# Side-chain replacements in a minibinder against an Emticicia DsrE family protein

Target, a DsrE family protein from Emticicia (possibly one domain of it): MKTFIQIFAIACGMMLMTFSNSYAQGKTHKLLIDLNSADTTDQATVLRQIRNLWREMPDTKVEVLIHGPAVAAIKKDTSPFAVQIEKLQKDGVVFAVCRNTMKRYKLTEADMLPTASFVPSAIAETVLKQEEGWSYQKAGH

Starting binder, 64 residues: QSIPQLRRKLMSLLQRKEELLAEKEANKGDKAKAKEIEHEILDVEDDIAVVMAQLKEEIKKAQQ

The two are predicted to dock like this:
């Protein structure tokens, strides 16, 4: 009687440990980077931080939310980072541009790099992503 | 930074990029090392883009 109870308890304990390991292995890391700085050093820092992040956490999903004066970083004809943005987008980064910013600056989708995605509102996007469990980082100063 | 300082920084970054490209070629048989060198090249390219944008802004200011 005691021997069977001890074997059952050990088996249950081992099963609980395997459940814990399965949950840990299944977590997908997700980062929203909020970029509204006009400073090109701040903008370049975002690009470098994504590469540094992937060296440590290679499967992390990343969205860069671009709004306000940061829109200059993703304009088709004047972006200093067009090549870098295209490379990162091919590797899975979403570069999401706020449509309210575009309206305010009288810009259209044709003015943006072809790699850009669009969201209606930057502030609403931060709410939605954080409710979905994305980590949040404000970029720049 | 002044325009001469930014030009010197750009030339230094361009030289560094050439050195890294040569190092990558020299290590093309070592997949892990070549990947590490490629990350360094991408970081240098970011710095080049920043310096070029800063130069453009400073030249524009000097023409006012």
């Amino acid at each position: 009687m005691k021997t069977f109870i001890q074997i059952f308890a050990i088996a249950c304990g081992m099963m609980l440990m395997t459940f814990s390991n399965s949950y840990a292995q299944g977590k997908t890391h997700k980062l929203l980077i909020d970029l509204n700085s006009a400073d090109t050093t701040d903008q370049a820092t975002v690009l470098r931080q994504i590469r540094n992040l992937w060296r440590e956490m290679p499967d992390t999903k990343v969205e860069v939310l671009i709004h306000g004066p940061a829109v200059a970083a993703i304009k088709k004809d004047t972006s200093p980072f067009a090549v870098q943005i295209e490379k990162l987008q091919k590797d899975g980064v979403v570069f999401a541009v706020c449509r309210n910013t575009m309206k305010r600056y009288k810009l259209t989708e044709a003015d943006m790099l072809p790699t850009a995605s669009f969201v209606p509102s930057a502030i609403a996007e931060t709410v939605l992503k954080q409710e979905e469990g994305w980590s949040y980082q404000k970029a720049g100063h | 930074q002044s325009i001469p300082q930014l030009r010197r920084k750009l030339m230094s970054l361009l030289q560094r990029k050439e050195e890294l490209l040569a190092e990558k070629e020299a290590n093309k048989g070592d997949k892990a090392k070549a990947k590490e060198i490629e990350h360094e090249i991408l970081d240098v390219e970011d710095d080049i883009a920043v310096v070029m944008a800063q130069l453009k802004e400073e030249i524009k200011k000097a023409q006012q």

The site is mostly helical and has two kinds of surface. One is positively charged, formed by target residues R48, R51, R55 and K87, with N52 among them. The other is largely uncharged, formed by T40, T41, A44, L47, P80, F81 and Q84, with D39 at its edge.

The binder meets this site with its second helix. Binder residues D43, D46 and D47 form salt bridges with target R48 and R51, while H39 rests against R55 and L42 against R51 and K87. Farther along, binder A49, V50 and A53 cover target T41, P80 and F81.

All structures and binding outcomes here are predictions, with no affinity measurements behind them. Each mutant is made from, and compared with, the best design so far, called the reference. Replacements are always in the binder.

## 1. D46->A and D47->Y

With D46->A and D47->Y, the mutant is expected to be a much weaker binder than the starting design. In the reference, D46 forms a salt bridge with target R51 and a hydrogen bond with Q84, and D47 pairs with target R48. The mutant cannot be placed reliably on the target, so its contacts are unknown. Removing two carboxylates opposite the arginines is a plausible cause, though the bulk of the tyrosine could also matter. Neither replacement is kept.

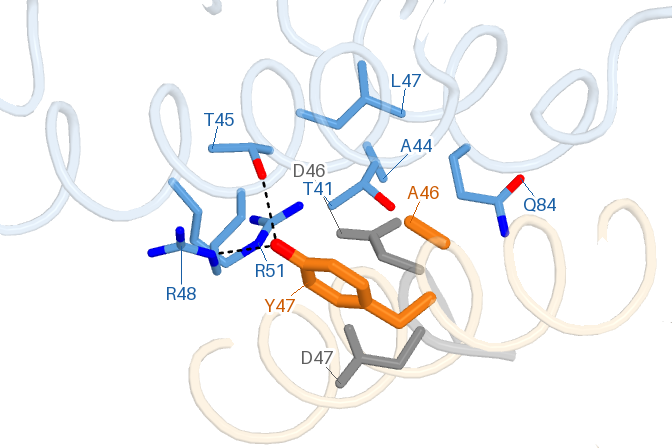
D46->A and D47->Y near target R48, R51 and Q84, with old side chains in gray, new ones in orange and target residues in blue. The close-ups each come from a single predicted structure, whose polar contacts are dashed; some don't hold up in repeat predictions, and the text doesn't count them.

## 2. H39->Q and D43->L

Combining H39->Q with D43->L makes the modelled interaction far weaker. H39 originally lies against target R55. D43 forms salt bridges with target R48 and R51, as well as a backbone hydrogen bond with R48. No dependable complex emerges for the mutant. Leucine offers these arginines neither charge nor side-chain hydrogen bonds, which may explain the loss, but its effect cannot be separated from that of Q39. The starting design remains the reference.

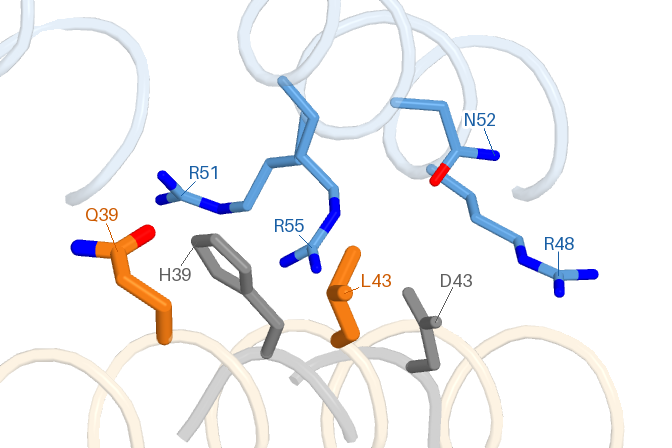
H39->Q and D43->L beside target R48, R51, N52 and R55.

## 3. L42->E and D43->N

The mutant carrying L42->E and D43->N is more likely to bind, by the model. L42 only rested against target R51 and K87, whereas E42 keeps the packing with R51 and forms salt bridges with both. N43 gives up the aspartate's salt bridges but stays against target R48, hydrogen bonding through both side chain and backbone. Binder H39 also gains a hydrogen bond to target N52.

In effect, a negative charge moves one position along the helix, to where it can reach K87. That may be the advantage, although the two replacements are not tested separately here. Both are carried into the new reference.

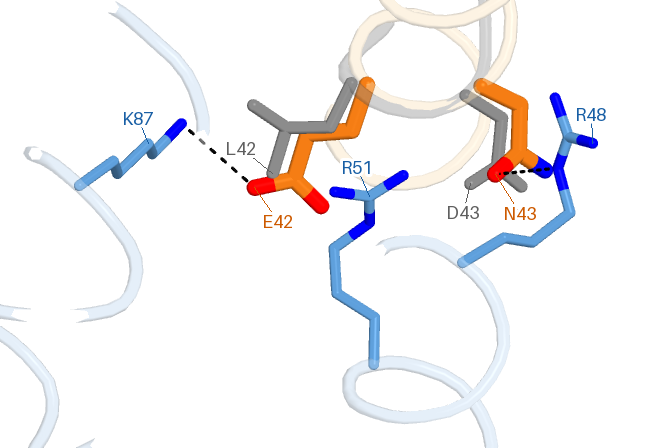
L42->E and D43->N with target R48, R51 and K87.

## 4. N43->T

N43->T gives what is predicted to be a much weaker binder. N43 lies along target R48 and hydrogen bonds to it, but with threonine the binding position becomes uncertain. Threonine is polar, yet its hydroxyl sits closer to the backbone, and its branched side chain is less favorable in a helix. It probably cannot reproduce the reach of the amide. N43 stays.

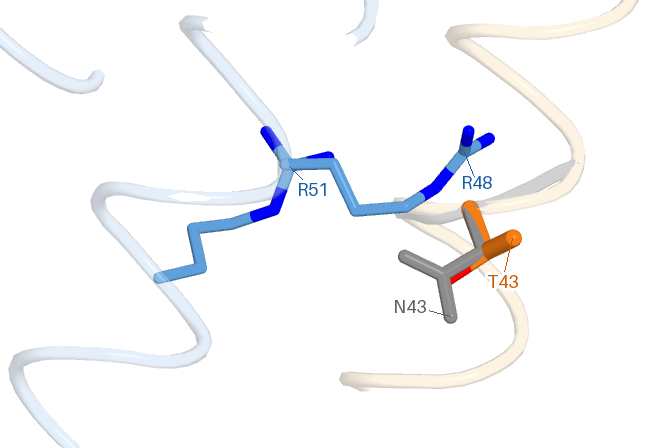
N43->T near target R48 and R51, with the mutant laid onto the earlier design's pose.

## 5. N43->Q

With N43->Q, the modelled interaction weakens sharply. Glutamine retains the amide that N43 presents to target R48 and adds just one methylene, yet the model finds no convincing way to dock the mutant. Together with the threonine result, this suggests that position 43 needs its polar group at a particular distance from the helix. The reference is unchanged.

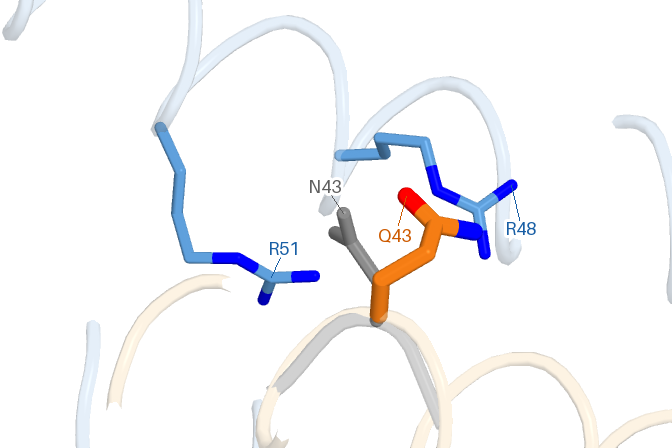
N43->Q overlaid on the earlier design's pose, next to target R48 and R51.

## 6. K35->D

K35->D is expected to produce a stronger binder. K35 has no persistent contact with the target, and D35 only grazes target R55. Elsewhere, the backbone hydrogen bond between binder E45 and target Q84 disappears. These contacts do not explain the gain. Exchanging a positive charge for a negative one near an arginine-rich surface may help through longer-range electrostatics. D35 joins the reference.

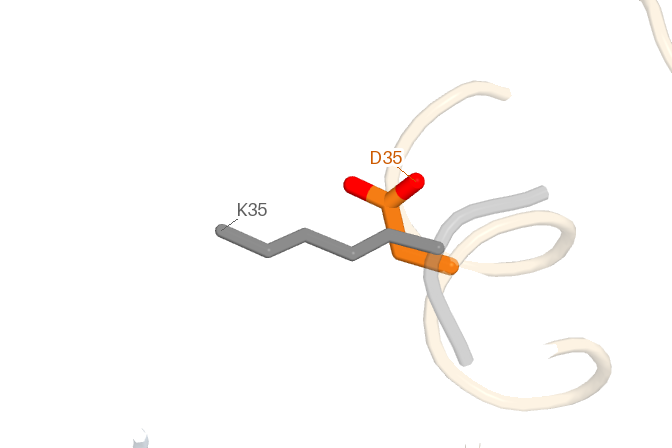
K35->D, with no target residue close enough to be drawn.

## 7. A49->V and V50->G

Pairing A49->V with V50->G leaves the mutant far less likely to bind, by the model. V49 extends the alanine's contact with target F81 to include P80. V50 covered target T40, T41 and F81, and G50 trades that packing for a backbone hydrogen bond to T40.

Binder Q54 now reaches target D39 and T40, and N43 bonds to target N52. However, N43 loses its backbone bond to R48, and binder E38 loses a salt bridge with target K87. The new contacts apparently do not make up for the missing valine side chain and these other losses. The pair is set aside.

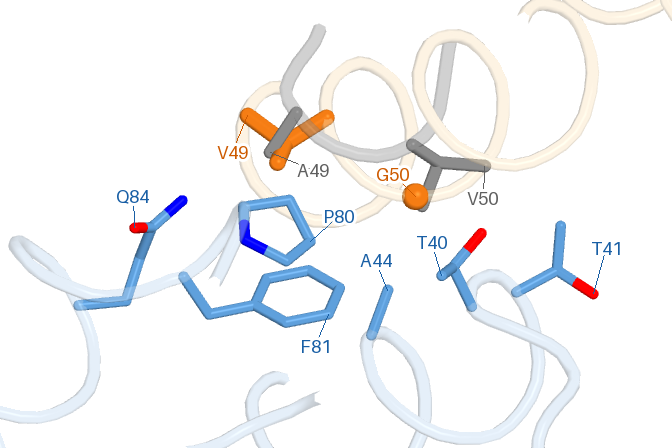
A49->V and V50->G among target T40, T41, P80 and F81.

## 8. E42->V

The E42->V mutant is expected to be a weaker binder. Valine still touches target R51 but cannot form the glutamate's salt bridges with R51 and K87, and the E38 bridge to K87 goes too. New hydrogen bonds from binder N43 to R51 and from D46 to Q84 seem not to compensate. This single replacement supports the idea that the charge at position 42 is useful in its own right. E42 is retained.

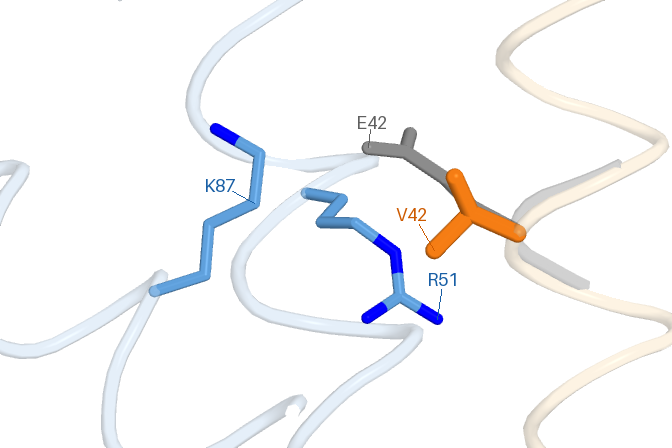
E42->V facing target R51 and K87.

## 9. D46->I and V50->G

When D46->I accompanies V50->G, the modelled interaction gets weaker. I46 gives up the salt bridge with target R51 and settles against A44, L47 and Q84, a surface suited to a nonpolar side chain. G50 again exchanges the valine's packing for a backbone hydrogen bond to target T40.

Binder N43 and Q54 gain hydrogen bonds to target N52 and T41, respectively, while the E38 bridge to K87 and the N43 backbone bond to R48 are lost. The loss is smaller than when G50 was paired with V49, perhaps because isoleucine restores some nonpolar contact. The reference stands.

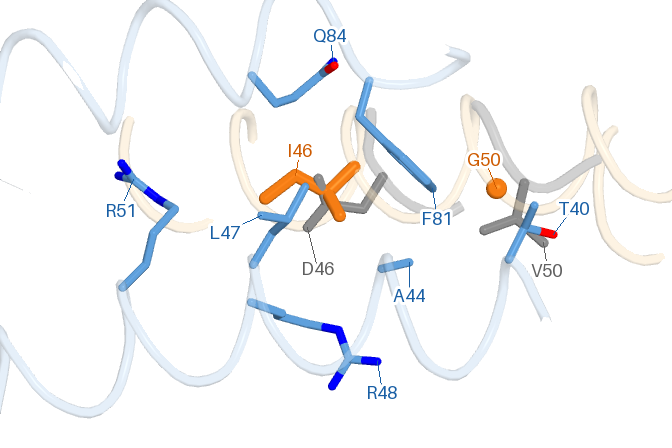
D46->I and V50->G with target T40, A44, L47, R51 and Q84.

## 10. E19->Q and V50->G

A large drop in predicted binding follows E19->Q and V50->G. E19 is on the binder's first helix and has no lasting contact with the target, whereas V50 sits against target T40, T41 and F81. The mutant has no trustworthy bound structure. Loss of the valine is the more obvious suspect, but this pair cannot exclude an effect of Q19. Both are dropped.

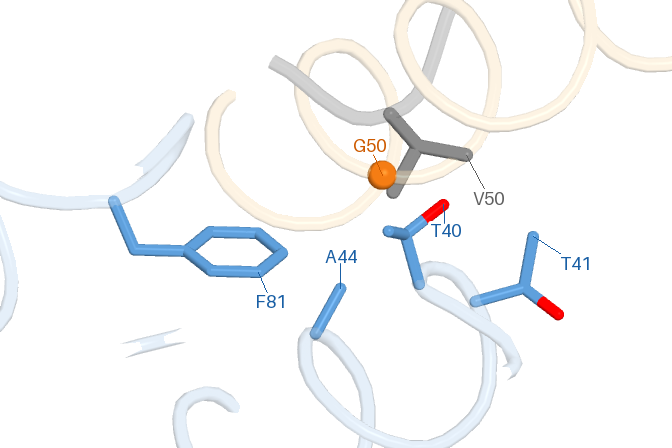
V50->G near target T40, T41, A44 and F81.

## 11. V50->G

On its own, V50->G makes binding much less likely, by the model. The valine's contacts with target T40, T41 and F81 have no reliable counterpart, because the mutant's placement is unresolved. So E19->Q is not needed to account for the previous result. In this background, glycine probably leaves a gap at the interface and may also loosen the helix. V50 remains in the reference.

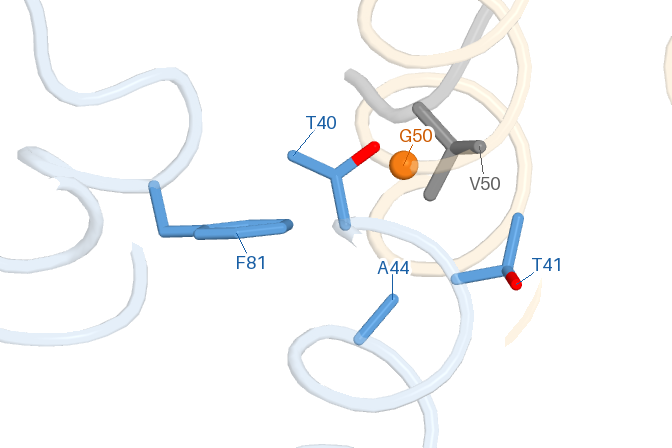
The single replacement V50->G beside target T40, T41, A44 and F81.

## 12. E42->D and V50->T

E42->D with V50->T is expected to give a far weaker binder. Both replacements look conservative, yet the model cannot settle on a complex. Aspartate keeps the charge of E42 but may be too short to bridge target R51 and K87. Threonine resembles valine in shape but puts a hydroxyl where a nonpolar side chain met target T40, T41 and F81. Either could be responsible, and neither is adopted.

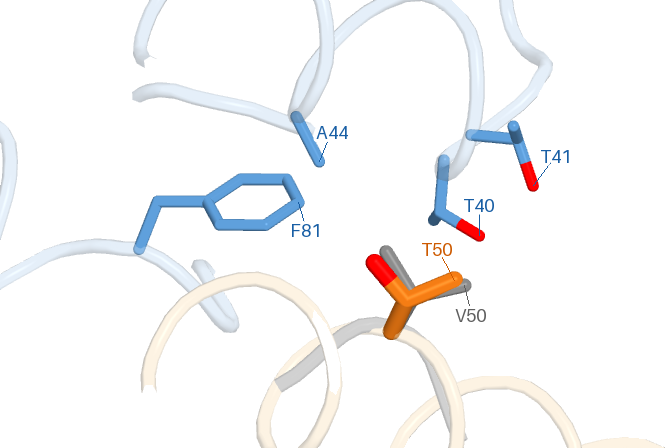
V50->T with target T40, T41, A44 and F81.

## 13. K61->A

K61->A leaves the modelled interaction about the same. Position 61 lies near the end of the second helix, and neither lysine nor alanine holds a contact with the target. Removing a positive charge here brings no evident benefit, unlike the charge reversal at position 35 near target R55. The reference keeps K61.

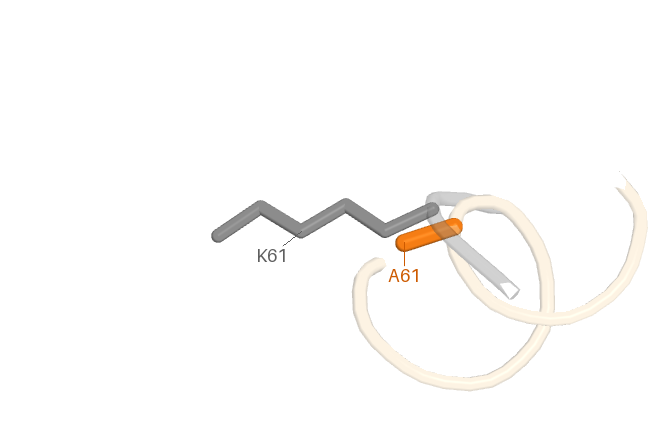
K61->A, which has no target residue near enough to show.

## 14. D46->I, A49->V and V50->G

With D46->I, A49->V and V50->G together, the mutant is expected to be a much stronger binder. I46 replaces the salt bridge to target R51 with packing against A44 and Q84. V49 covers target P80 as well as F81, and G50 makes its backbone hydrogen bond to T40.

Binder H39 gains side-chain and backbone hydrogen bonds with target R51, and Q1 gains one with T41. The E38 bridge to K87 and the N43 backbone bond to R48 disappear, as in mutants 7 and 9, so those losses need not be costly.

G50 lowers predicted binding alone, with V49 only and with I46 only, so the gain depends on the combination. A reasonable inference is that glycine lets the helix approach T40 while the two larger neighbors take over the nonpolar packing. I46 and V49 are not tested without G50. All three enter the reference.

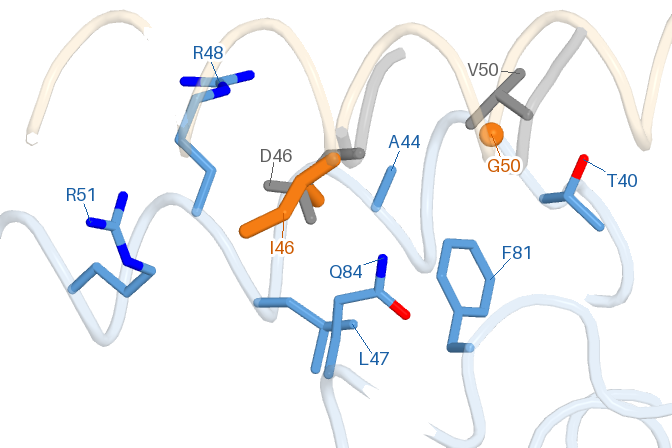
D46->I and V50->G against target T40, A44, R51, F81 and Q84.

## 15. N43->E

N43->E makes the modelled interaction much weaker. In the current reference, N43 lies against target R48 and hydrogen bonds to R51 and N52. E43 retains only the packing with R48 and forms no salt bridge, despite the nearby arginines. Binder H39 also loses its hydrogen bonds to R51 and N52. As with glutamine, the extra length seems a poor fit, and here it appears to disturb a neighbor's bonds too. N43 is kept.

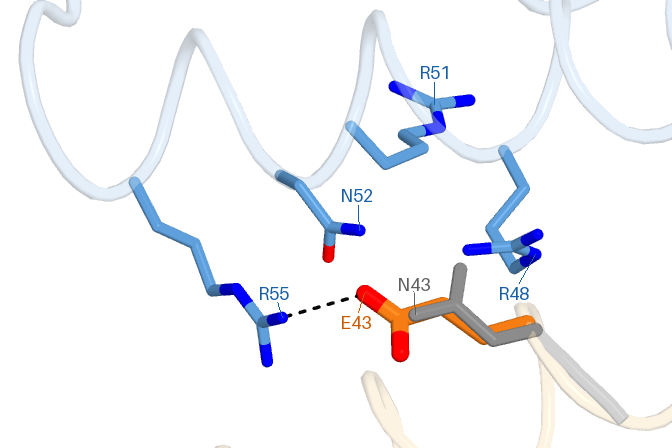
N43->E among target R48, R51, N52 and R55.

## 16. N43->F and D47->T

The model rates the N43->F and D47->T mutant as far less likely to bind. Phenylalanine cannot supply the hydrogen bonds that N43 makes with target R51 and N52, and threonine cannot replace the salt bridge from D47 to target R48. No well-defined complex is predicted. Both changes remove polar partners from the arginine-rich surface, and their shares of the loss are unknown. The reference holds.

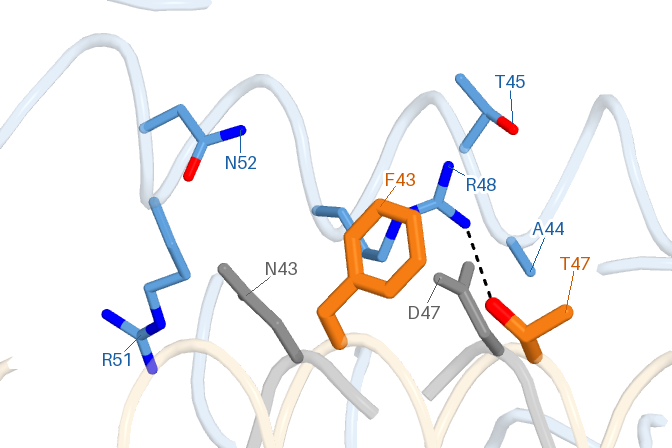
N43->F and D47->T near target R48, R51 and N52.

## 17. N43->Q and I46->L

Introducing N43->Q and I46->L is expected to weaken binding greatly. The reference uses N43 against target R48, R51 and N52, and I46 against A44 and Q84, but the mutant's position on the target is too uncertain to read contacts from. Q43 already caused a large predicted loss alone in an earlier background, so this result says little about leucine at position 46. Neither is carried forward.

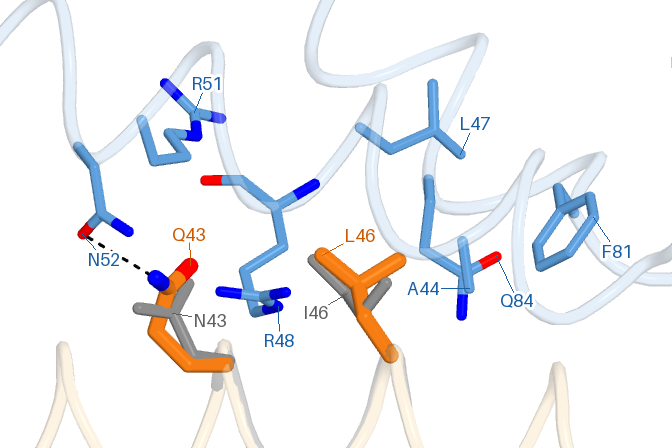
N43->Q and I46->L with target A44, R48, R51, N52 and Q84.

## 18. E36->D and E42->Y

E36->D plus E42->Y yields a much weaker modelled interaction. E36 only brushed target R55, and D36 forms a salt bridge with it. Y42 stays against target R51 and hydrogen bonds to the backbone of L47, which binder I46 now also touches.

However, the salt bridges from position 42 to R51 and K87 are gone, along with the hydrogen bonds from H39 to R51 and from Q1 to T41. Losing the glutamate is a likely cause, in line with E42->V, although D36 is not tested alone. The reference is left as it is.

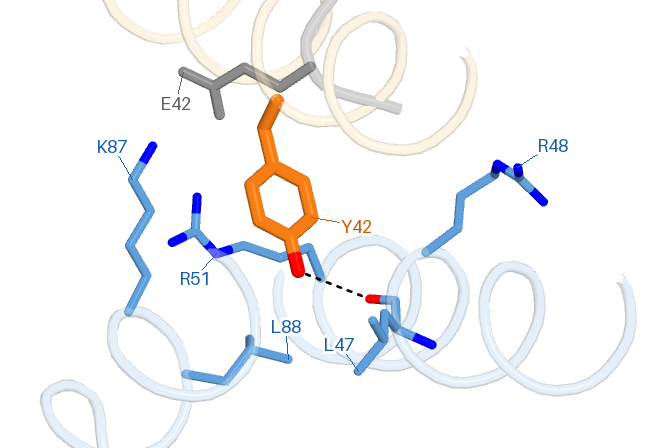
E42->Y beside target L47, R51 and K87.

## 19. Q54->H

With Q54->H, the design is less likely to bind, by the model. Q54 rests against target D39 and T41 and hydrogen bonds to both the side chain and the backbone of T40. H54 keeps the T41 packing and its own backbone bond to T40, and adds a hydrogen bond to D39. It loses the other T40 bonds, and binder Q1 loses its bond to T41. The flexible amide probably fits T40 better than a rigid ring does. Q54 stays.

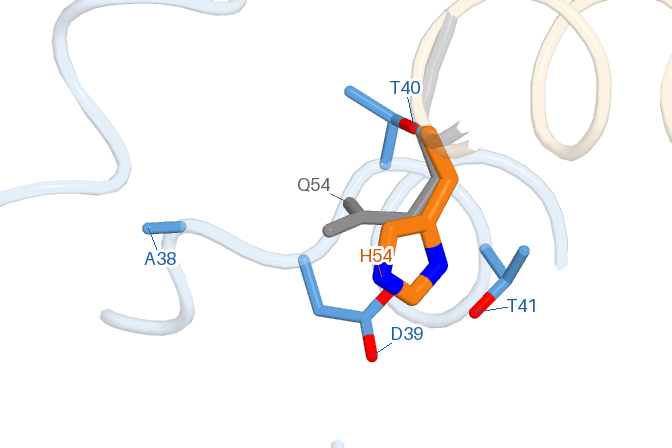
Q54->H with target D39, T40 and T41.

## The best design and what the target favors

Mutant 14 is the best design overall: QSIPQLRRKLMSLLQRKEELLAEKEANKGDKAKADEIEHEIENVEIDIVGVMAQLKEEIKKAQQ

It carries K35->D, L42->E, D43->N, D46->I, A49->V and V50->G. Its interface is predicted with confidence, and it is expected to be a much stronger binder than the starting design.

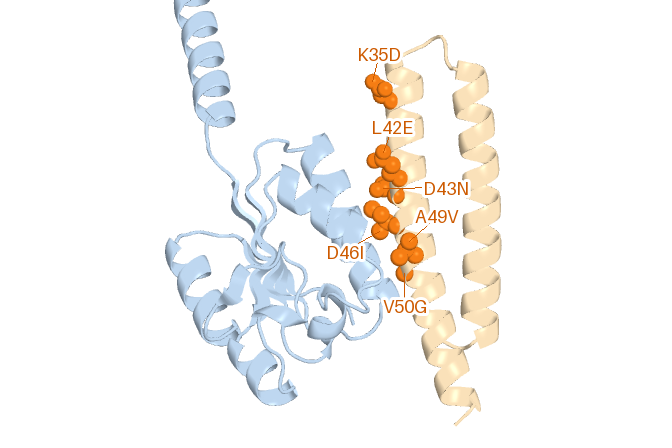
The final complex, with the target in pale blue, the binder in pale orange and side chains that differ from the start as orange spheres.

Against the target's positive surface, the predictions favor well-placed acidic and hydrogen-bonding side chains. Binder position 42 suits a glutamate that reaches R51 and K87. Position 43 suits asparagine, which lies along R48 and bonds to R51 and N52. Aspartate is preferred to lysine at position 35, near R55. H39 bonds to R51, N52 and R55, and D47 pairs with R48, although neither is tested by a single replacement.

Against the largely uncharged surface, the predictions favor I46, V49 and G50 as a set: branched nonpolar side chains against target A44, Q84, P80 and F81, and a glycine backbone bonded to T40. Binder V51 and A53 add packing against T41, T40 and P80, and glutamine at position 54 supplies further hydrogen bonds to T40.

The predictions argue against removing the charge at position 42, putting a longer or branched side chain at 43, using histidine at 54, or introducing G50 without both I46 and V49.